The target was the disintegrin domain of mouse ADAMTS15 (a disintegrin and metalloproteinase with thrombospondin motifs 15). Its binding site consisted mainly of a loop rich in proline and tyrosine, together with neighbouring strand residues.

Target sequence: SKPITLPEDLPGTSYSLSQQCELAFGVGSKPCPYMQYCTKLWCTGKAKGQMVCQTRHFPWADGTSCGEGKFCLKGACVERHNPNKYRV

Starting antibody Fv: VH: QVQLQQSGPRLVRPSQTLSLTCAISGDSISSTSRAWSWIRQSPSRGLEWLGRTQYRSRWYNDYAVSVKSRITVNPDTSRNQFTLQLNSVTPEDTALYYCARFGPLLTPDDAHFAYWGQGTLVTVSS VL: QSALTQPASVSGSPGQSITISCTGTSSYIGDDAFLSWYQQHPDKAPKVLLYEASSRASGVSSRFSGSKSGNTASLTISGLQAEDQADYHCSSLNGDRKNVFGGGTKLTVL

Backbone model:
């Protein structure tokens, strides 16, 4: 019922990776460095009192930036051509 | 156990290219979630990160602004090593050069710069 | 000048506690950065002490602890020993970009 729009309306354009991590693991969790783009969201947490990386095995939110001119879509980092080209 | 073994010349003339190699054992250069870096140390500048190469479905590089125009870091998957190439050197590039792995935060054994090469003192002089 | 500022030197006597500061902008010290501390003895490569500001690397004594507040991170060494005499470096990875190191601090144990 709502219009389908390109990256500007996708959840990853409204929720930063840090916010995605906090939603998944609670306040203070943040994205781990050097993780694969888009495929799985890895966030900081604790195991045995030490800071580690953890995942719930879901991808980065659609629309999340993965480089200049690129964003995540269904777990893949894709080029942004023209927002009006991406329709359902 | 991860080990980083450096090699390369210790004397380089001004305006030439400094080339160093870091051979990796106990890990693969194409392992994800880590980055392979060059860091140098001099009395005037302390420790200075120069750049890195890393594999994330493809190779990505990033370089410090101070050397960006002159530096290349190249992975070599067939030899499981990576190289530093620094062009147009001057005496200010005289330093102790290290390679190092920046590891994932998955365990306390591997976090951040836990593994360093032995260091190579490179002198740039006529 | 380094993006991370450390005192050039600090000193203490055996058994005392000392603290080494590392100050930078919020991009290098803030919640989204990955901050670490290294110990370096003469003629040796740096050895990681703390990662993510306060977590100890494997094999590091509990005498080493870390914290951060505002734009300053701190390394504290309690029960100072002669072997703690070394250079100490802070380092940060700011989100998705570059590593930087502080200027280093020489610790002298009297």
């Amino acid at each position: 019922s709502k219009p389908i729009t390109l990256p500007e309306d996708l959840p990853g354009t409204s929720y930063s990776l840090s916010q995605q991590c906090e939603l998944a693991f609670g306040v203070g969790s943040k994205p781990c460095p050097y993780m694969q783009y888009c495929t799985k969201l890895w966030c900081t947490g604790k195991a045995k009192g030490q800071m580690v990386c953890q995942t719930r095995h879901f991808p980065w939110a659609d629309g999340t930036s993965c480089g200049e001119g690129k964003f995540c879509l269904k777990g893949a980092c894709v080029e942004r051509h023209n927002p009006n080209k991406y329709r359902v | 156990q991860v080990q980083l073994q450096q090699s390369g010349p210790r004397l380089v003339r001004p305006s030439q290219t400094l080339s160093l190699t870091c051979a990796i054992s106990g890990d693969s250069i194409s392992s994800t979630s880590r980055a392979w870096s060059w860091i140098r140390q001099s009395p005037s500048r302390g420790l200075e990160w120069l750049g890195r190469t890393q594999y994330r479905s493809r190779w990505y590089n990033d370089y410090a602004v101070s050397v960006k125009s002159r530096i290349t870091v190249n992975p070599d998957t067939s030899r499981n090593q990576f190289t530093l190439q620094l062009n147009s050197v001057t005496p200010e590039d005289t330093a102790l050069y290290y390679c190092a792995r920046f590891g994932p935060l998955l365990t306390p054994d591997d976090a951040h710069f836990a593994y360093w090469g032995q260091g190579t003192l490179v002198t740039v002089s006529s | 000048q380094s993006a991370l500022t450390q005192p050039a030197s600090v000193s203490g006597s055996p058994g005392q506690s000392i603290t080494i500061s590392c100050t930078g902008t919020s991009s290098y010290i803030g919640d989204d950065a990955f901050l670490s501390w290294y110990q370096q003895h003469p003629d040796k490569a740096p050895k990681v002490l703390l990662y993510e500001a306060s977590s100890r690397a494997s094999g590091v004594s509990s005498r080493f602890s870390g914290s951060k507040s505002g734009n300053t991170a701190s390394l504290t060494i309690s029960g100072l020993q002669a072997e703690d005499q070394a250079d100490y470096h802070c380092s940060s990875l700011n989100g998705d970009r570059k590593n930087v190191f502080g200027g280093g601090t020489k610790l002298t144990v009297l």

All structures were computed, and each effect on binding was a call based on how a predicted interface was judged, with nothing measured. Numbering runs sequentially along each chain, without an antibody scheme, and binder residues are labelled heavy or light.

At the start, residues from all three heavy CDRs surrounded target Tyr34. Heavy CDR3 also reached the backbone of target Cys53, while the light chain engaged target Lys30, Pro33 and Met51.

Round 1 tried light p.Phe34Tyr + p.Glu52Arg. The phenylalanine had rested on target Lys30, Cys32, Pro33 and Thr44, and the glutamate had formed a salt bridge with that lysine and touched target Met51. The mutations were predicted to make the antibody bind worse. No reliable pose emerged, but replacing a salt bridge with two neighbouring positive charges was a likely cost.

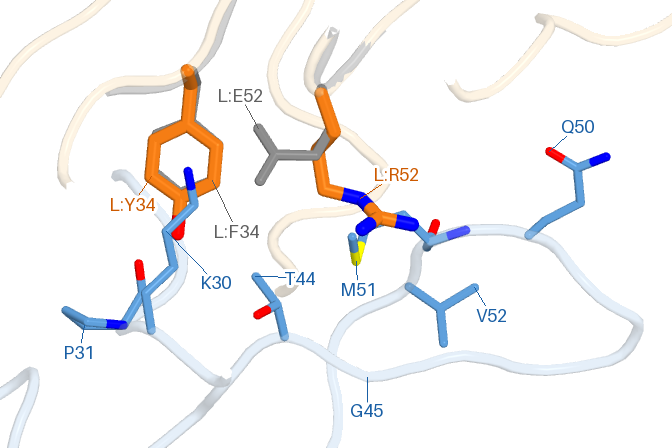
Light p.Phe34Tyr + p.Glu52Arg are overlaid on the earlier pose near target Lys30 and Met51, with old side chains gray, new ones orange and target residues blue. Only one of the repeated predictions is pictured each time, with dashes for its possible hydrogen bonds; the text goes by what most predictions agree on, which may be fewer bonds.

Round 2 combined heavy p.Ser33Met + p.Ser57Gln + p.Leu106Val with light p.Phe34Ser. Heavy Ser33 had grazed target Tyr34 and Met35, heavy Ser57 had hydrogen-bonded to target Gln36, and heavy Leu106 had met target Cys53. The light ring had covered the patch around target Pro33. The modelled interface afterwards was plausibly less stable. Its geometry was uncertain, although losing the ring may have removed useful packing.

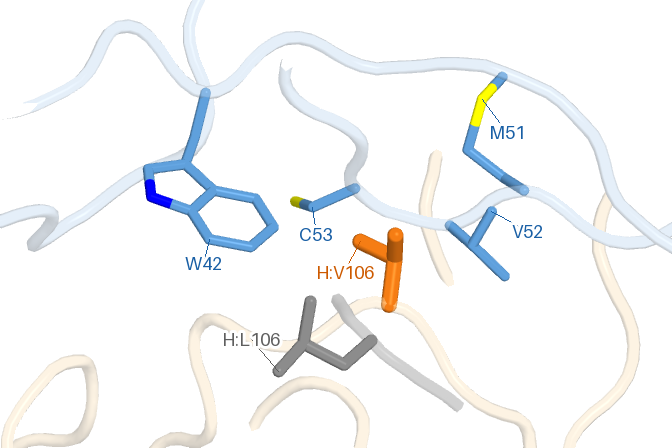
Heavy p.Leu106Val is overlaid on the earlier pose beside target Trp42 and Cys53.

Round 3 introduced heavy p.Arg34Lys + p.Ala35Gly. The arginine had only brushed target Tyr34, whereas the alanine had packed against it. Our model estimated that the pair diminished binding. It could not place the variant with confidence, but glycine may have both removed a contact and loosened the loop.

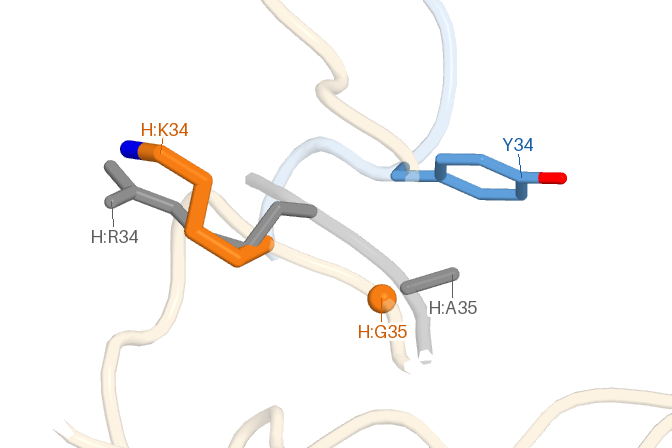
Heavy p.Arg34Lys + p.Ala35Gly are overlaid on the earlier pose beside target Tyr34.

Round 4 brought heavy p.Gln54Ile + p.Leu105Pro and light p.Phe34Tyr + p.Gly95Glu. The glutamine had lain against target Tyr34, and the leucine had met target Cys53 through packing and a backbone hydrogen bond. The phenylalanine had covered the target Pro33 patch, while the glycine had no lasting contact. Relative to the best design so far, predicted affinity rose greatly, and all four mutations were carried forward.

Heavy Ile54 offered target Tyr34 a nonpolar surface. Heavy Pro105 kept its predecessor's contacts and added target Val52, while heavy Pro104 and Pro108 gained packing, suggesting that a stiffer loop fitted better. Light Tyr34 packed against target Lys30 and Pro33 and hydrogen-bonded to the backbone of target Pro31. Light Glu95 found no steady partner, and light Lys68 no longer sat near the like-charged target Lys30. No single mutation could be credited, and the same tyrosine had fared poorly in different company in round 1.

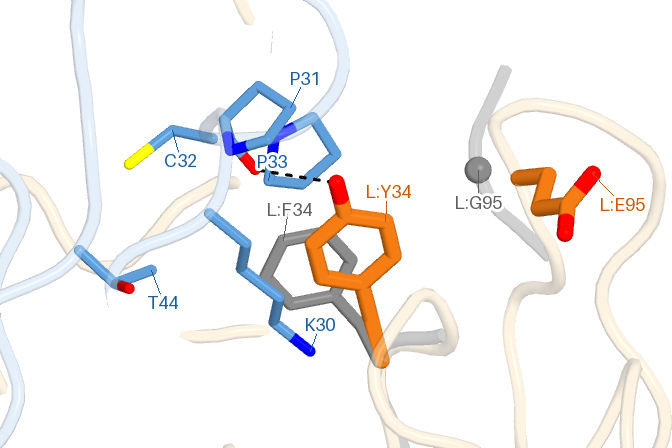
Light p.Phe34Tyr + p.Gly95Glu are shown with target Lys30, Pro31 and Pro33.

Round 5 tested heavy p.Ala35Thr + p.Ile54Pro with light p.Tyr51Thr + p.Asp96Glu. Both heavy residues had touched target Tyr34. Light Tyr51 had packed against target Met51 and bonded to its backbone, while light Asp96 had no steady partner. The set was predicted to make binding far worse. No dependable pose resulted, but threonine may have been too short to replace the tyrosine, and proline may have distorted heavy CDR2.

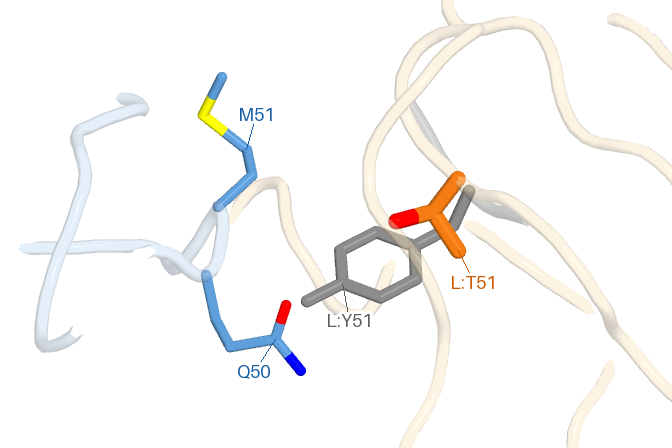
Light p.Tyr51Thr is overlaid on the earlier pose near target Gln50 and Met51.

Round 6 made heavy p.Ile54Leu + p.Pro105Lys. The isoleucine had contacted target Tyr34, and the proline had lain along target Val52 and Cys53. The computed interface was plausibly much less stable. The arrangement was unresolved, though a flexible, charged lysine seemed a poor match for that nonpolar stretch of strand.

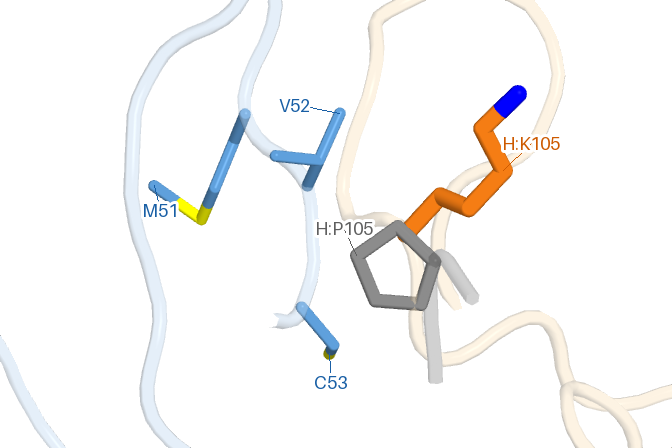
Heavy p.Pro105Lys is shown with target Met51, Val52 and Cys53.

Round 7 joined heavy p.Ile54Ser + p.Leu106Phe to light p.Asp31Glu + p.Tyr34Phe. The isoleucine had touched target Tyr34, and the leucine target Trp42 and Cys53. The aspartate's backbone had bonded to target Lys30, and the tyrosine to the backbone of target Pro31. Our model estimated that binding was essentially unchanged, and the mutations were not kept.

The antibody adopted a different pose. Heavy Ser54 lacked steady contact, heavy Phe106 met target Thr44 and Met51, light Glu31 only skimmed the surface, and light Phe34 covered target Leu17 and Pro31 through Pro33. A similar outcome therefore did not show that the original contacts were dispensable in the original pose.

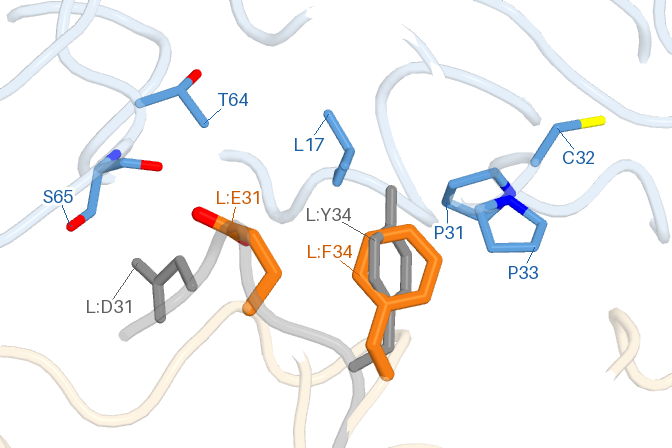
Light p.Asp31Glu + p.Tyr34Phe are shown near target Leu17, Pro33 and Thr64, with the old binder overlaid on the new pose.

Round 8 applied heavy p.Ala35Ser + p.Arg56Asp. Both old residues had touched target Tyr34, and the arginine had also packed against target Tyr37 and bonded to the backbone of target Met35. Against the best design so far, predicted affinity fell sharply. There was no trustworthy pose, but aspartate lacks arginine's reach and hydrogen-bond donors, which probably mattered.

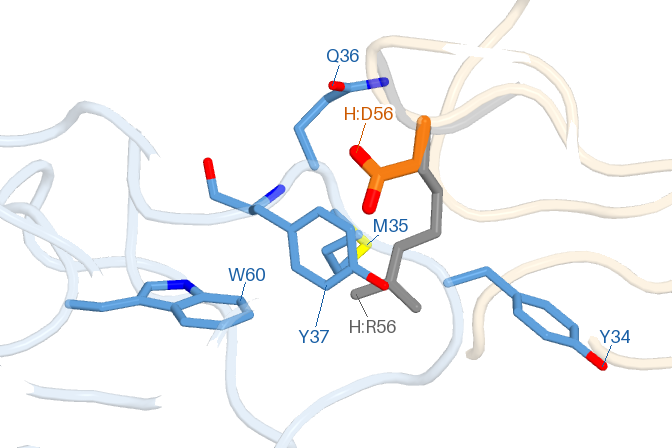
Heavy p.Arg56Asp is overlaid on the earlier pose near target Tyr34, Met35 and Tyr37.

Round 9 paired heavy p.Gly103Thr with light p.Arg56Phe. The glycine had no lasting contact, and the arginine's backbone had hydrogen-bonded to target Gln50. The pair was predicted to make the antibody bind better, and both were carried forward.

Light Phe56 kept the backbone bond and added packing against target Gln50, whose flat amide can lie against a ring. Heavy Thr103 made no steady contact but could have restrained its loop, so either mutation might have helped. The gain came despite heavy Arg52 losing its contacts with target Tyr34 and heavy Tyr55 its backbone bond to target Gln36.

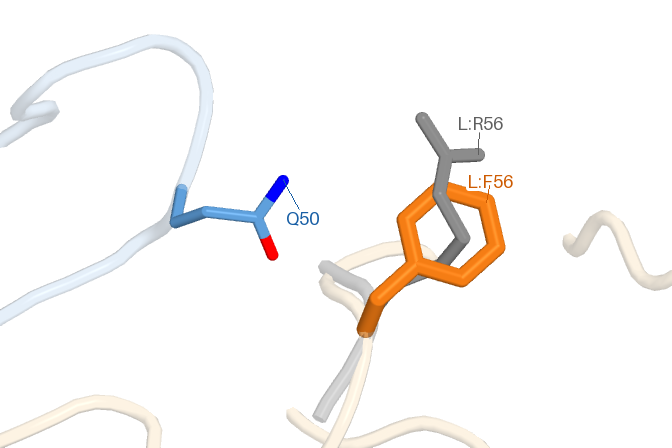
Light p.Arg56Phe is shown with target Gln50.

Round 10 tried heavy p.Arg56Val with light p.Tyr34Met. The arginine had packed against target Tyr34 and Tyr37, bonding to the latter and to the target Met35 backbone. The light tyrosine had engaged target Lys30, Pro31 and Pro33. The modelled interface was plausibly far less stable. Valine touched only target Gln36, and methionine only target Pro33. Nonpolar contact apparently could not replace the lost hydrogen bonds and broader packing.

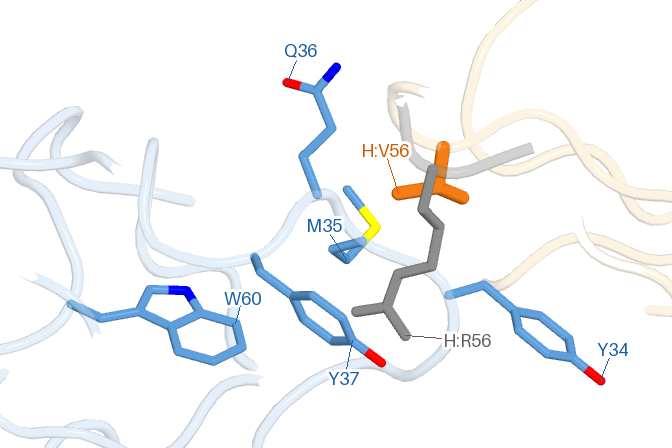
Heavy p.Arg56Val is shown with target Tyr34, Gln36 and Tyr37.

Round 11 combined heavy p.Arg56Leu with light p.Tyr34Leu + p.Ser55Gly + p.Leu93Tyr. The arginine and tyrosine had gripped the target loop as before. Light Ser55 had touched target Gln50 and bonded to the target Met51 backbone, and light Leu93 had rested on target Pro33 and Tyr34. Our model estimated that the set diminished binding.

Heavy Leu56 and light Gly55 made only glancing contacts, and light Leu34 kept the packing without the hydrogen bond. Light Tyr93 and heavy Ser33 gained bonds to the backbone of target Tyr34, perhaps offsetting some of the losses.

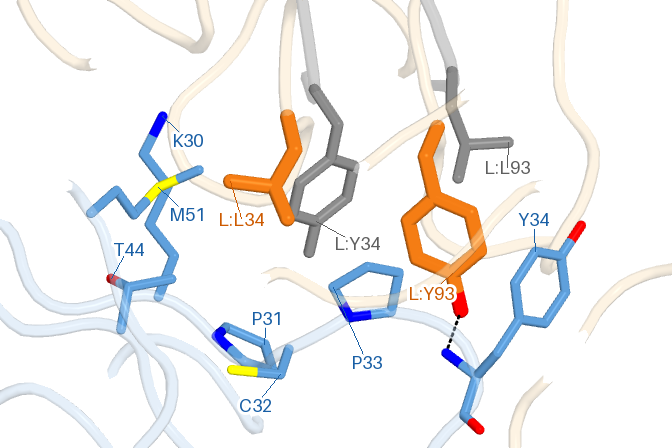
Light p.Tyr34Leu + p.Leu93Tyr are shown with target Lys30, Pro33 and Tyr34.

Round 12 introduced heavy p.Phe102Ile + p.Pro105Val and light p.Asp31Gln + p.Glu52Tyr. The phenylalanine had touched target Tyr34, and the proline target Met51 through Cys53. Both light residues had held target Lys30, by a backbone bond and a salt bridge respectively. Compared with the best design so far, expected affinity was greatly lowered. Without a reliable pose, the missing negative charge and a looser heavy CDR3 remained only possible causes.

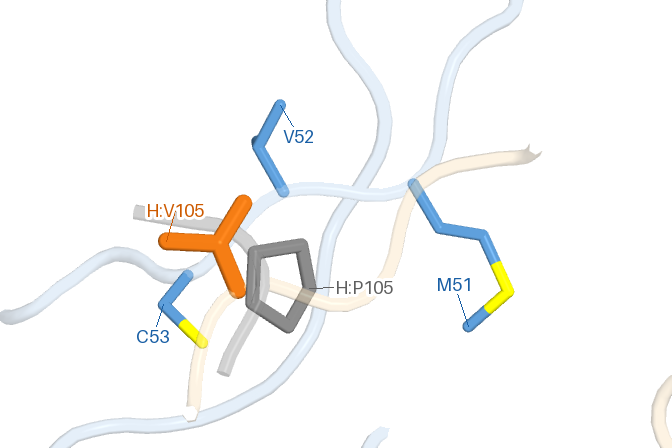
Heavy p.Pro105Val is shown with target Met51, Val52 and Cys53.

Round 13 paired heavy p.Ala35Trp with light p.Ser55Thr. The alanine had sat against target Tyr34, and the serine had engaged target Gln50 and Met51. The pair was predicted to make the antibody bind far worse. No convincing pose was found. Tryptophan may have crowded target Tyr34, but the threonine could also have contributed.

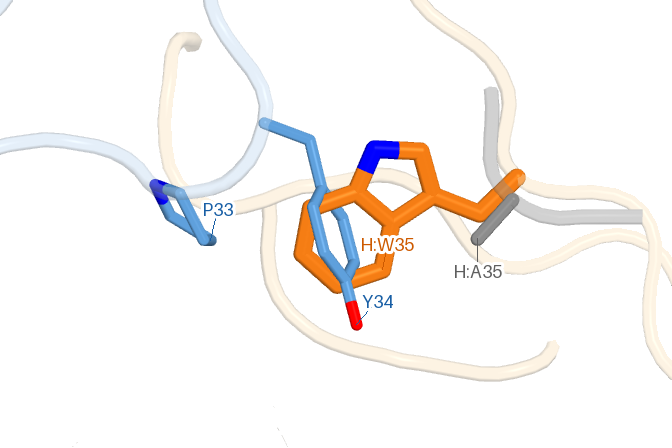
Heavy p.Ala35Trp is overlaid on the earlier pose beside target Pro33 and Tyr34.

Round 14 tested heavy p.Ser33Thr with light p.Ser55Thr. The heavy serine had packed against target Met35, while the light one had touched target Gln50 and bonded to the target Met51 backbone. The computed interface was plausibly much less stable.

Heavy Thr33 kept its contact. Light Thr55 packed against target Met51 without the hydrogen bond, and neighbouring light Phe56 lost its hold on target Gln50. The extra methyl group may have displaced light CDR2, which would also fit round 13, although this mutation was never tested alone.

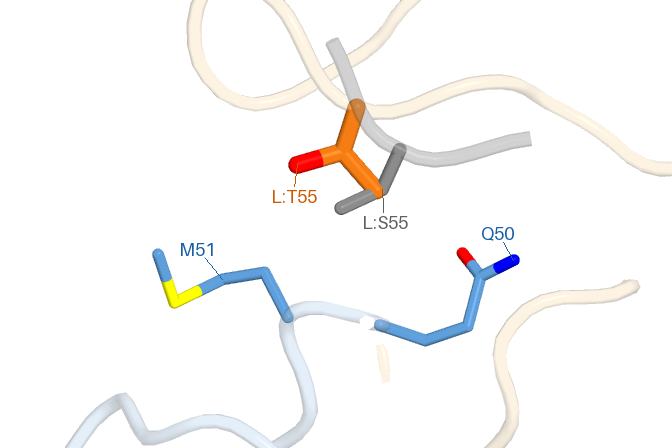
Light p.Ser55Thr is shown with target Gln50 and Met51.

Round 15 made heavy p.Ile54Met + p.Ser57Asn + p.Pro105Ile with light p.Tyr34Ile. The heavy residues had respectively touched target Tyr34, grazed target Gln36 and lined the strand at target Cys53. The light tyrosine had engaged target Lys30, Pro31 and Pro33. Our model estimated that binding was greatly diminished. The pose was too uncertain for contacts to explain why.

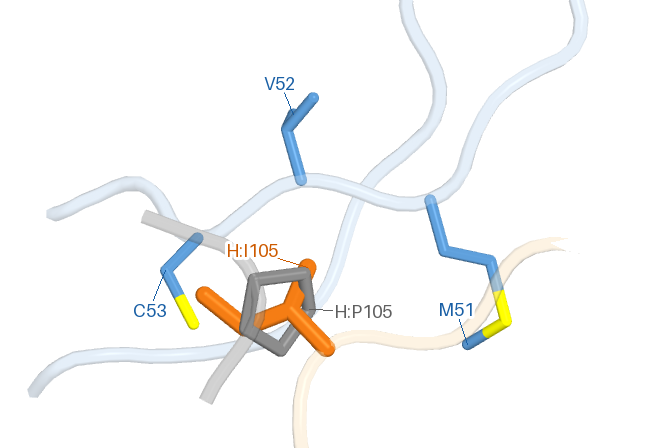
Heavy p.Pro105Ile is shown with target Met51, Val52 and Cys53.

The best design overall came from round 9 and carried heavy p.Gln54Ile + p.Gly103Thr + p.Leu105Pro and light p.Phe34Tyr + p.Arg56Phe + p.Gly95Glu. It was predicted to bind far better than the start, with moderate confidence in its interface.

Final sequence: VH: QVQLQQSGPRLVRPSQTLSLTCAISGDSISSTSRAWSWIRQSPSRGLEWLGRTIYRSRWYNDYAVSVKSRITVNPDTSRNQFTLQLNSVTPEDTALYYCARFTPPLTPDDAHFAYWGQGTLVTVSS VL: QSALTQPASVSGSPGQSITISCTGTSSYIGDDAYLSWYQQHPDKAPKVLLYEASSFASGVSSRFSGSKSGNTASLTISGLQAEDQADYHCSSLNEDRKNVFGGGTKLTVL

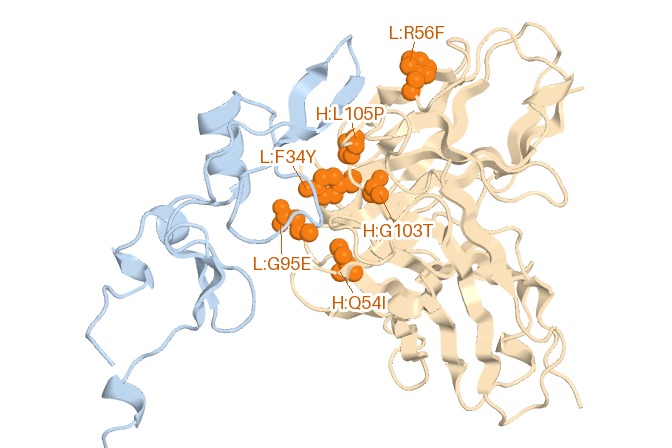
The final complex is shown with the target pale blue, the binder pale orange and side chains that differ from the start as orange spheres.

The predictions favored close packing combined with hydrogen bonds to the target's backbone, though each preference was inferred from grouped mutations. Around target Tyr34 and Tyr37, that meant a small heavy Ala35, nonpolar heavy Ile54 and Phe102, and a long, hydrogen-bond-donating heavy Arg56. From target Lys30 to Pro33, it meant the ring and hydroxyl of light Tyr34 and the negative charge of light Glu52. From target Gln50 to Cys53, it meant a rigid heavy Pro105, aromatic light Tyr51 and Phe56, and a small, polar light Ser55.

The predictions argued against resizing heavy Ala35, shortening heavy Arg56, replacing heavy Pro105, removing the ring of light Tyr34 or the charge of light Glu52, and exchanging light Ser55 for glycine or threonine.